User: The target is a thioredoxin-like fold domain-containing protein from unclassified Paracoccaceae.

Target sequence: MRKLIQTTVTAVMIATAQASAAYELIMVEQQGCHYCERWKEEIGPIYPKTDVGMFAPIRMVDITNVDSTPEIAAAVVFTPTFIITDGERELTRMEGYMSEDFFWGVLEMILERETEFKATGR

Starting binder sequence: DPDRDRRERLIRTLETAIEIRRREIDDNDDPDEETIRQLIADVLIVEALRRGNLDLALAINRFFAQ

Here is the predicted structure of the unmutated complex.
């Protein structure tokens, strides 16, 4: 009995050392979404190759699966909706996609404000 | 101010896109509705960003991307 108690106490001290979050960009999409298809054509092939994309990898979620996605904090009524998570919970969201320049510029500003992200292109 | 510098770079980039779209519209007797929508959105977004209002810029993006 005494040896089991000592082993349990030692294991607890390691769990709190995690510094870095596993950030994600969730893209909520649906079939027939015109602006979702434009994002996939214009941004999709490039996104995983960028500093932003490596820092916050893309994860596609169909709008019918939002209720079963625990990181998503509120209802989603627009597609595409981009949700920045720390791997456990939603930090912020960007609803809609109109242009590449707006997407990159605003996403980078959000990440630098909400996370430890630093753009290397500075 | 790092946020100001990023905002100004985005404004300059969007102003370039506005100029390109204006030329596309000027060169066409029947311009595409999507090109017109993007021009209007970018003009309004630039104005919101010049006022330092990111939330307004996001709302404009959402409105036009429905």
């Amino acid at each position: 009995m005494r040896k089991l108690i000592q082993t349990t106490v030692t294991a607890v001290m390691i769990a709190t050392a995690q510094a870095s979050a596993a950030y994600e960009l969730i893209m909520v999409e649906q079939q027939g979404c015109h602006y979702c298809e434009r994002w996939k054509e214009e941004i999709g092939p490039i996104y995983p190759k960028t500093d932003v994309g490596m820092f916050a990898p893309i994860r596609m979620v169909d709008i019918t699966n939002v209720d079963s996605t625990p990181e998503i904090a509120a209802a989603v009524v627009f597609t595409p909706t981009f949700i920045i998570t720390d791997g456990e919970r939603e930090l912020t969201r960007m609803e809609g996609y109109m242009s590449e320049d707006f997407f990159w510029g605003v996403l980078e500003m959000i990440l630098e404000r909400e996370t430890e992200f630093k753009a290397t292109g500075r | 101010d790092p946020d100001r510098d990023r905002r100004e770079r985005l404004i300059r980039t969007l102003e370039t896109a506005i100029e390109i779209r204006r030329r596309e519209i000027d060169d066409n007797d029947d311009p595409d509705e999507e090109t017109i929508r993007q021009l209007i959105a970018d003009v309004l977004i630039v104005e919101a960003l010049r006022r330092g209002n990111l939330d307004l810029a996001l709302a404009i993006n959402r409105f036009f991307a429905q």

All structures and effects discussed here come from computational prediction, assessed at the binding interface, and none is measured.

Does Q to N at position 38 reduce the binder's affinity for the target?

Reply: Yes, it is predicted to reduce it. Q38, in the binder's second helix, rests against the target's M98 and hydrogen-bonds to its backbone. Asparagine still touches M98 but loses the bond, probably because it is a carbon shorter. The starting design remains the template that new mutations are made on.

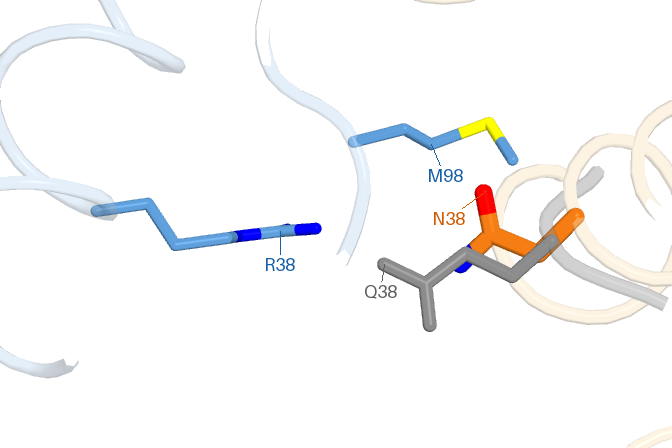
Q to N at position 38 near the target's R38 and M98, with the old side chain gray, the new one orange and target residues blue. Each close-up shows one of several predicted models, with close polar atoms joined by dashes; only those that persist from model to model count as bonds in the text.

User: What's the verdict on E to D at position 34 with Q to R at position 66?

Reply: Unfavourable, with weaker predicted binding. The binder's E34, in the second helix, forms a salt bridge with the target's R38, while the shorter aspartate finds no steady partner. At the binder's tail, R66 only grazes the target's F78, as Q66 does. The binder's Q38 also loses its backbone bond. Shorter reach at 34 is a plausible cause, though neither mutation is tested alone.

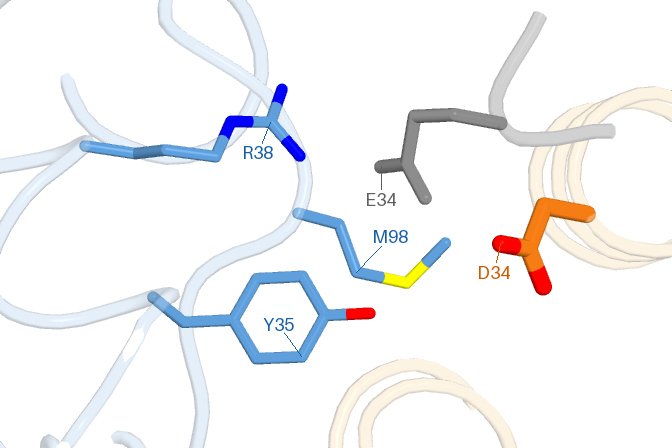
E to D at position 34, with the target's Y35, R38 and M98.

User: Does N to D at position 61 leave binding intact?

Reply: No, it is predicted to impair binding severely. N61, in the binder's third helix, hydrogen-bonds to the backbone of the target's E95 and G96 and lies against F102. The aspartate variant has no reliable modelled placement. Aspartate is similar in shape but cannot donate hydrogen bonds, and its charge is likely costly in this spot.

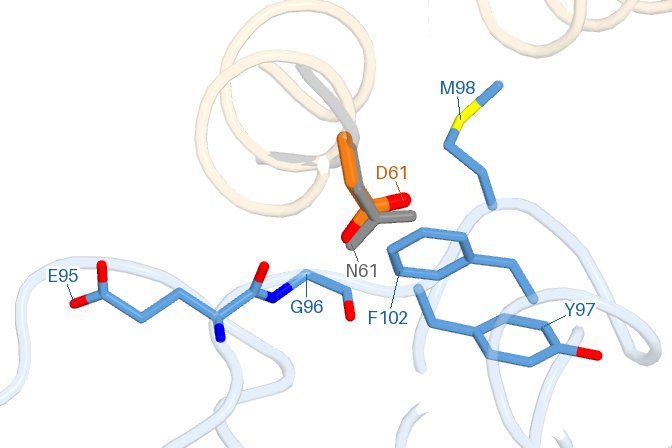
N to D at position 61, overlaid on the template's pose, with the target's E95, G96, M98 and F102.

User: Should I expect R to A at position 37 to leave binding intact, or change it?

Reply: Expect it to stay intact. R37, in the binder's second helix, only brushes the target's Y35 and M98, so alanine seems to remove little. The binder's E34 gains a hydrogen bond to the target's H34. The binder's Q38 loses its backbone bond, which suggests that bond is not essential. The template stays as it is.

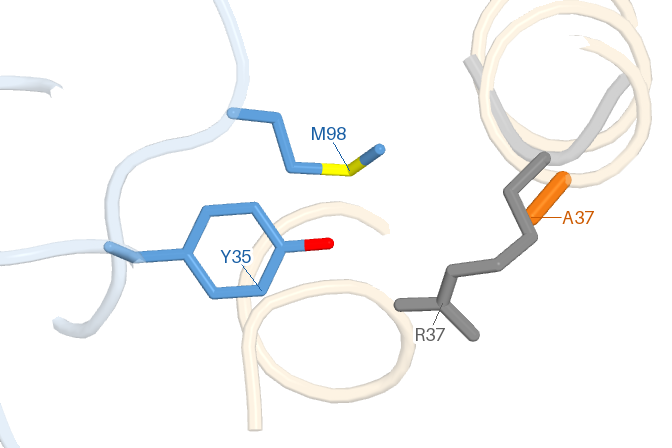
R to A at position 37, with the target's Y35 and M98.

User: Does N to A at position 61 reduce affinity?

Reply: Yes, the prediction is lower affinity. Alanine keeps contact with the target's F102 but gives up the hydrogen bonds to E95 and G96. It fares less badly than aspartate, suggesting that a small neutral group is easier to accommodate here than a charge.

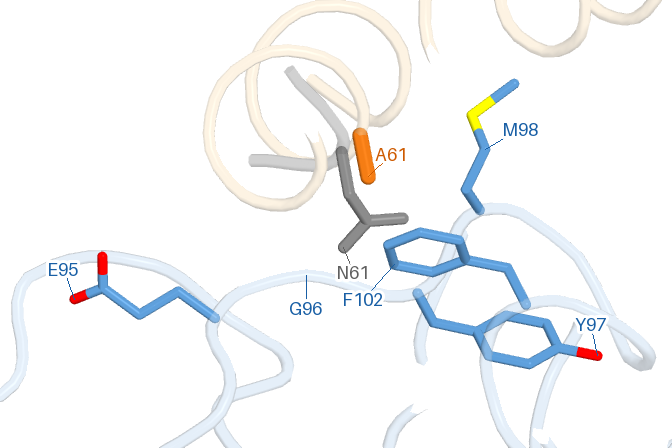
N to A at position 61, with the target's E95, G96 and F102.

User: What's the verdict on L to I at position 10?

Reply: Neutral, with predicted binding about the same. L10, in the binder's first helix, lies over the target's G105, where the lack of a side chain leaves room on a helix surface. Isoleucine covers it too and also reaches the target's F102. Either nonpolar shape appears to fit, and the template keeps leucine.

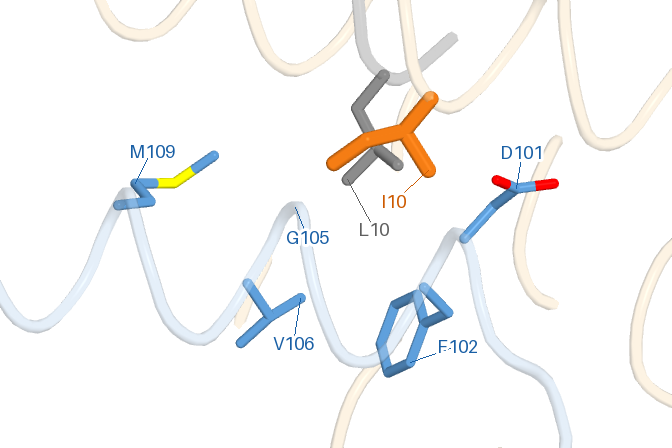
L to I at position 10, with the target's F102, G105 and M109.

User: Does R to E at position 6, with L to I at position 58, leave binding intact?

Reply: Yes, essentially untouched in the prediction. R6, in the binder's first helix, leans on the target's M109 and E112 and forms a salt bridge with the latter. Glutamate still touches both but brings negative charge near E108 and E112. In the third helix, I58 keeps the target's M94 and trades F102 for V106. The salt bridge may matter little, unless the mutations offset each other. Neither is carried forward.

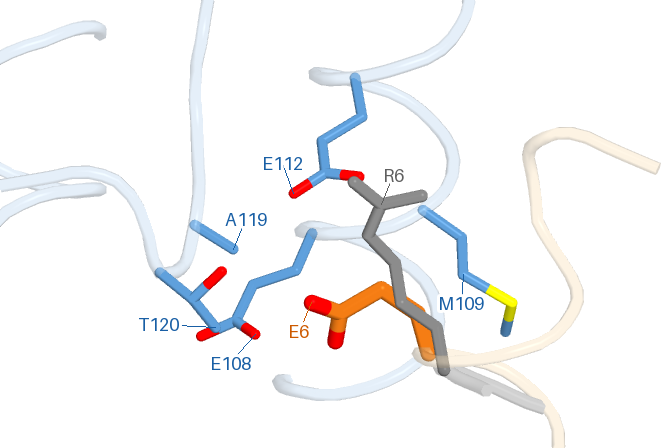
R to E at position 6, with the target's E108, M109 and E112.

User: Should I expect F to L at position 64 to leave binding intact, or change it?

Reply: Expect a change for the worse. The ring of F64, in the binder's third helix, sits against the target's M98, whereas leucine only skims M98 and Y35. The binder's Q38 also loses its backbone bond. Methionine pairs well with aromatic faces, and the smaller leucine probably covers it less fully.

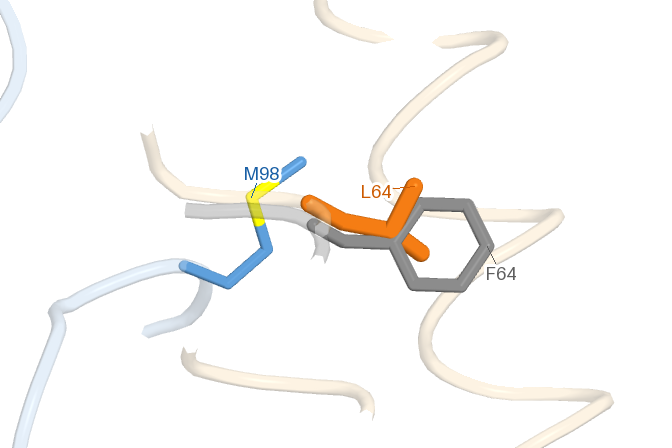
F to L at position 64, with the target's M98.

User: Does N to K at position 61 reduce affinity?

Reply: Yes, sharply, according to the prediction. The binder can no longer be placed with confidence, so no new contacts can be trusted. Lysine is long and charged, and likely cannot reproduce the compact amide's fit against the target's E95 and G96 backbone. The template keeps N61.

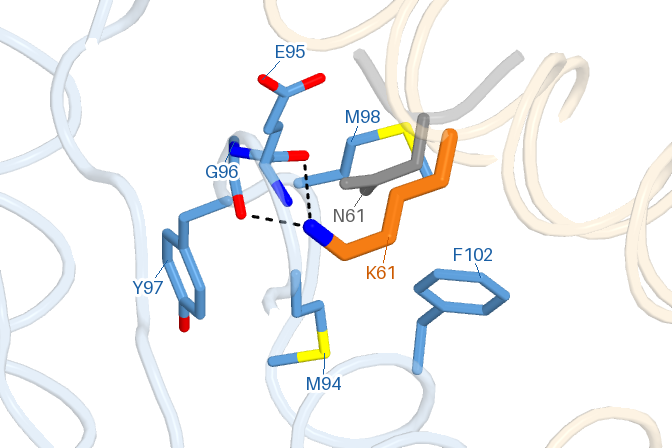
N to K at position 61, with the target's E95, G96, M98 and F102.

User: What's the verdict on R to L at position 6?

Reply: Favourable: predicted binding improves. Leucine gives up the salt bridge with the target's E112 but nestles against E108, M109 and E112. Given that the glutamate variant is tolerated too, this position seems to depend less on charge than on nonpolar contact with methionine and the glutamates' carbon stems. L6 joins the template.

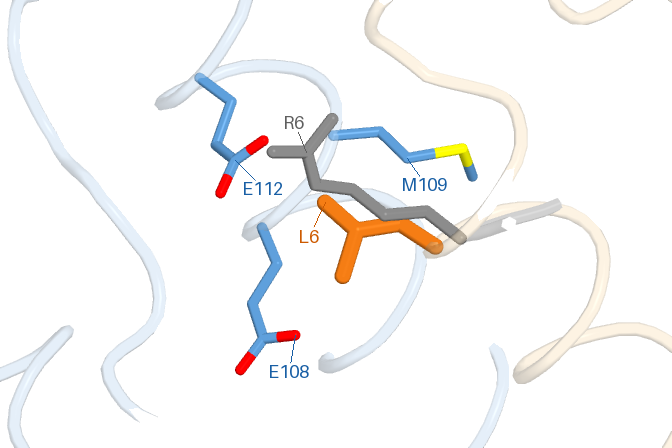
R to L at position 6, with the target's E108, M109 and E112.

User: Does P to R at position 2 leave binding intact?

Reply: Yes, and it is predicted to improve it. P2, at the start of the binder's first helix, hardly reaches the target's E112. Arginine lies along E112, forms a salt bridge with it and hydrogen-bonds to the backbone of the target's A119. The binder's R7 also gains contact with the target's M109. A long, positive side chain appears to suit this acidic edge, and R2 is carried forward.

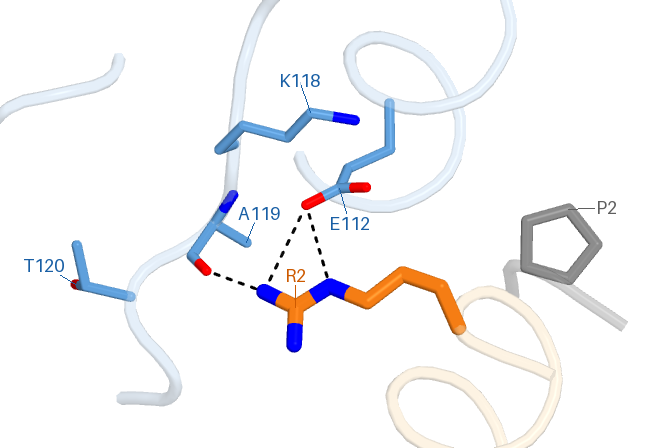
P to R at position 2, with the target's E112 and A119.

User: Should I expect R to Q at position 9, with A to L at position 65, to leave binding intact, or change it?

Reply: Expect a large change for the worse. In the template, the first helix's R9 forms a salt bridge with the target's E108, which glutamine loses. A65, in the third helix, tucks against the target's Y35, G96, Y97 and M98, while leucine retains only G96 and M98. The binder's N61 loses its bond to G96 and F64 leaves M98. Leucine may be wedging this region open, but the lost charge could also contribute.

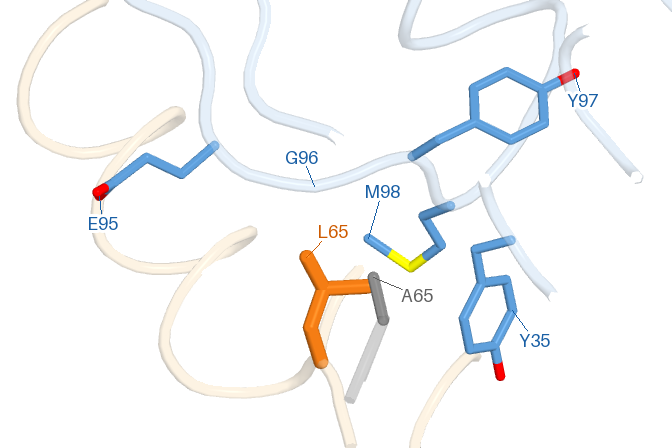
A to L at position 65, with the target's Y35, G96, Y97 and M98.

User: Does Q to D at position 38, with F to L at position 64, reduce affinity?

Reply: Yes, the predicted drop is large. The binder's D38 gains a salt bridge with the target's R38 but lets go of M98. L64 does touch M98 here, while the binder's E34 loses its hydrogen bond to the target's Y35. Leucine at 64 is already unfavourable alone, and a short acid at 38 may add to the cost despite its new bridge.

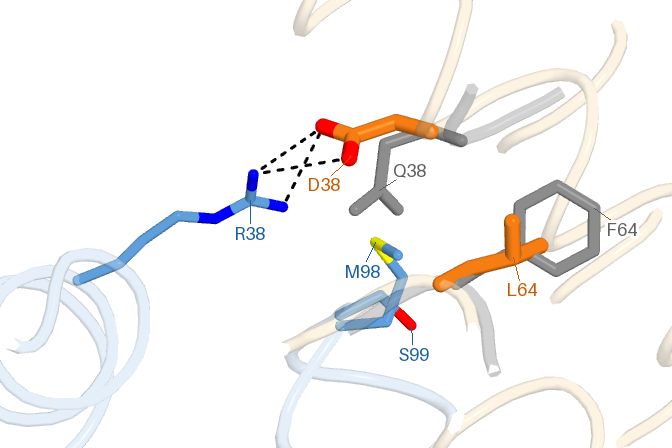
Q to D at position 38 and F to L at position 64, with the target's R38, M98 and S99.

User: What's the verdict on I to F at position 45?

Reply: Unfavourable, as modelled binding weakens. I45, in the binder's second helix, meets the target's F102. Phenylalanine reaches G105 and V106 as well, but the binder shifts and its R2 loses hold of the target's E112 and A119. The bulkier ring seems to gain local contact at the expense of the overall fit.

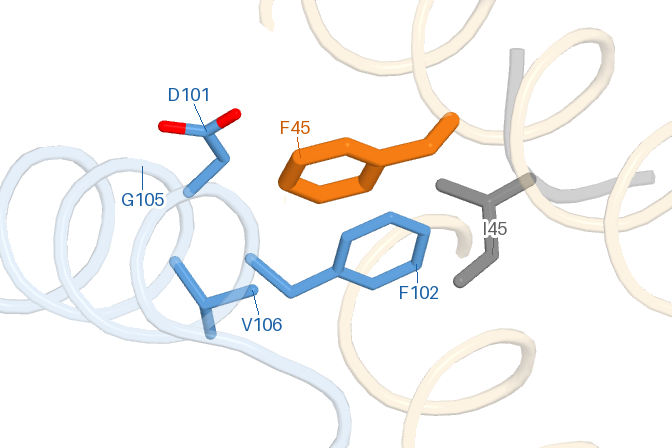
I to F at position 45, with the target's F102, G105 and V106.

User: Does R to Y at position 7 leave binding intact?

Reply: No, predicted binding is badly impaired. Both side chains touch the target's M109 from the binder's first helix, but with tyrosine the binder's R2 loses its close fit against the target's E112 and its bond to A119. The rigid ring may disturb this end of the helix, although the contacts don't fully explain so large an effect.

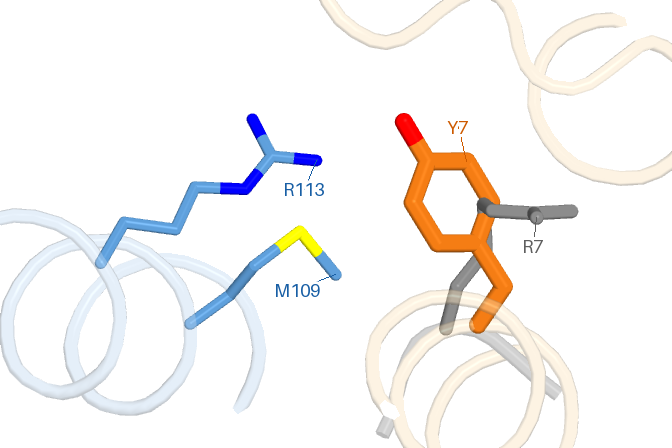
R to Y at position 7, with the target's M109 and R113.

User: Should I expect T to Y at position 13, with E to D at position 34, to leave binding intact, or change it?

Reply: Expect it to get much worse. Y13, in the binder's first helix, contacts the target's D101 as threonine does. The template's E34 hydrogen-bonds to the target's Y35 and forms a salt bridge with R38, whereas aspartate merely grazes Y35. The binder's R2 and N61 also lose bonds to the target's A119 and G96, respectively. Short reach at 34 is again a suspect, but tyrosine's bulk cannot be ruled out.

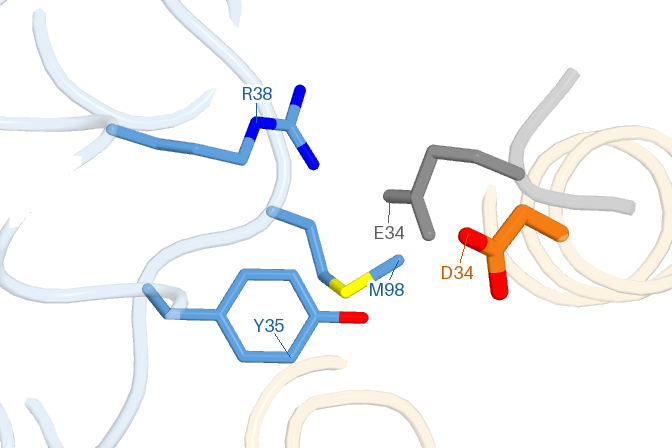
E to D at position 34, with the target's Y35, R38 and M98.

User: Does L to W at position 14 reduce affinity?

Reply: Yes, it is predicted to fall steeply. L14, in the binder's first helix, lightly touches the target's D101 and F102. With tryptophan, no dependable bound arrangement emerges. The large ring system may crowd the interface or the binder's own helices, so light contact need not mean spare room.

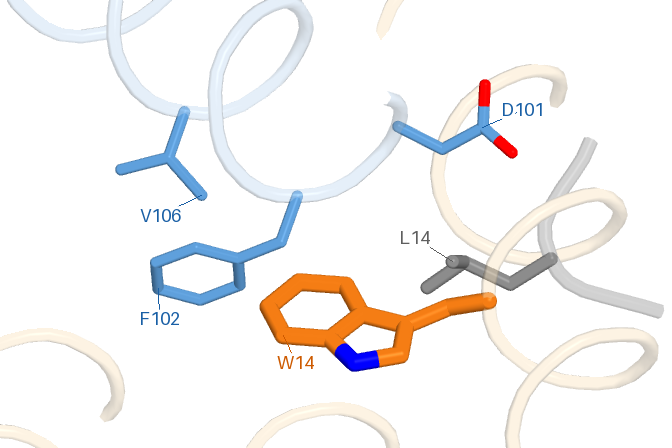
L to W at position 14, with the target's D101, F102 and V106.

User: What's the verdict on L to H at position 10 with E to L at position 34?

Reply: Strongly unfavourable in the prediction. Histidine stays over the target's G105, reaches M109 and adds hydrogen bonds to the G105 backbone and E108. L34 touches the target's R38 but can form neither the salt bridge nor the bond to Y35, and the binder's Q38 leaves the target's M98. A polar ring at 10, the missing acid at 34, or both could be responsible.

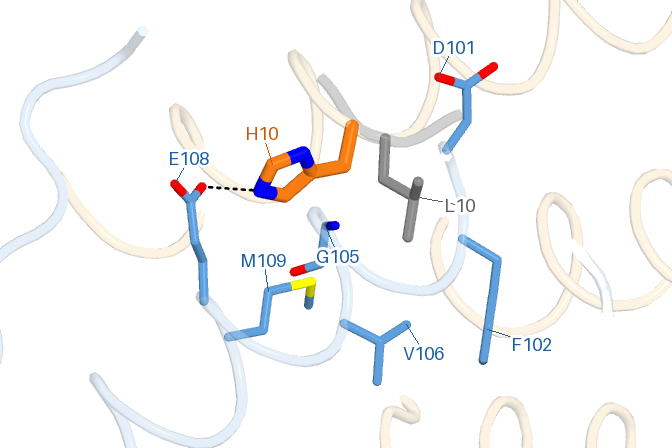
L to H at position 10, with the target's G105, E108 and M109.

User: Does Q to K at position 38, with Q to R at position 66, leave binding intact?

Reply: Yes, and predicted binding improves. Lysine keeps contact with the target's M98 and adds salt bridges with E42 and E100, despite the like charge of the target's R38 nearby. R66 rests on the target's F78, as Q66 does. The binder's L10 and L14 also settle against the target's F102. The new bridges are a plausible source of the gain, though lysine is not tested alone. Both mutations enter the template.

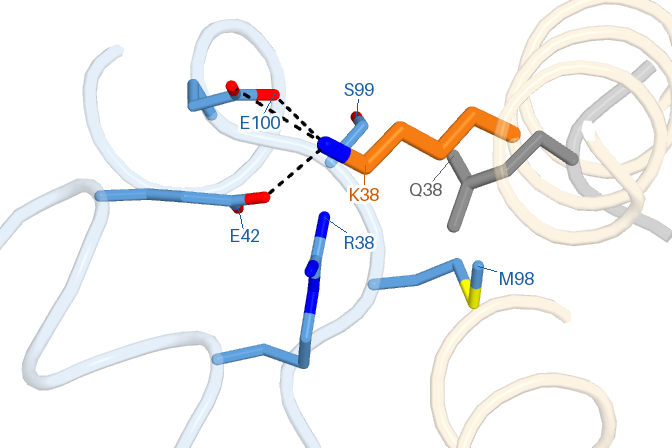
Q to K at position 38, with the target's R38, E42, M98 and E100.

User: Which design comes out best overall?

Reply: That last variant, which differs from the start by R2, L6, K38 and R66. Its interface is modelled with confidence, and its predicted binding is far better than the starting design's.

Final binder sequence: DRDRDLRERLIRTLETAIEIRRREIDDNDDPDEETIRKLIADVLIVEALRRGNLDLALAINRFFAR

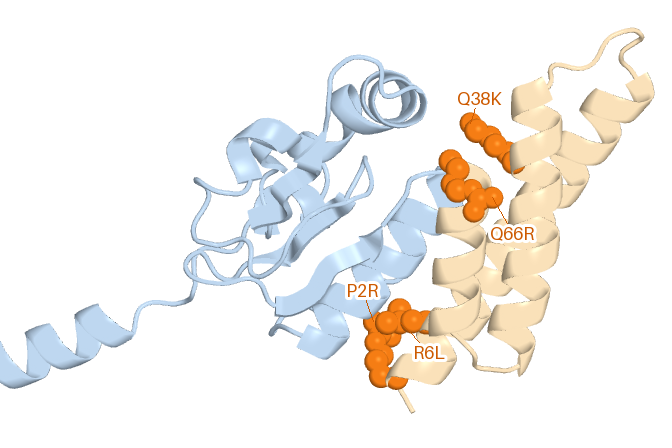
The whole final complex, with the target pale blue, the binder pale orange and side chains that differ from the start as orange spheres.

User: What does this target want from a binder?

Reply: The predictions favour a snug centre. The binder's N61 offers a neutral amide to the backbone of the target's E95, G96 and M98, and every replacement tried fares worse. Beside it, aromatic F64 covers the target's M98 and small A65 fits against G96. Medium-sized nonpolar residues at binder positions 10, 14, 45 and 58 surround the target's F102, and leucine at 6 suits M109.

Around that centre, they favour long charged side chains: the binder's R2 for the target's E112, and probably R9 for E108, K38 for E42 and E100, and E34 near Y35 and R38, although those last positions are judged partly or wholly from paired mutations.

They disfavour charge at binder position 61, loss of the ring at 64, short side chains at 38 and bulky aromatics at 7, 14 and 45. Enlarging 13 or 65 and replacing E34 also look risky. New contacts alone do not ensure better predicted binding, especially when established ones are lost elsewhere.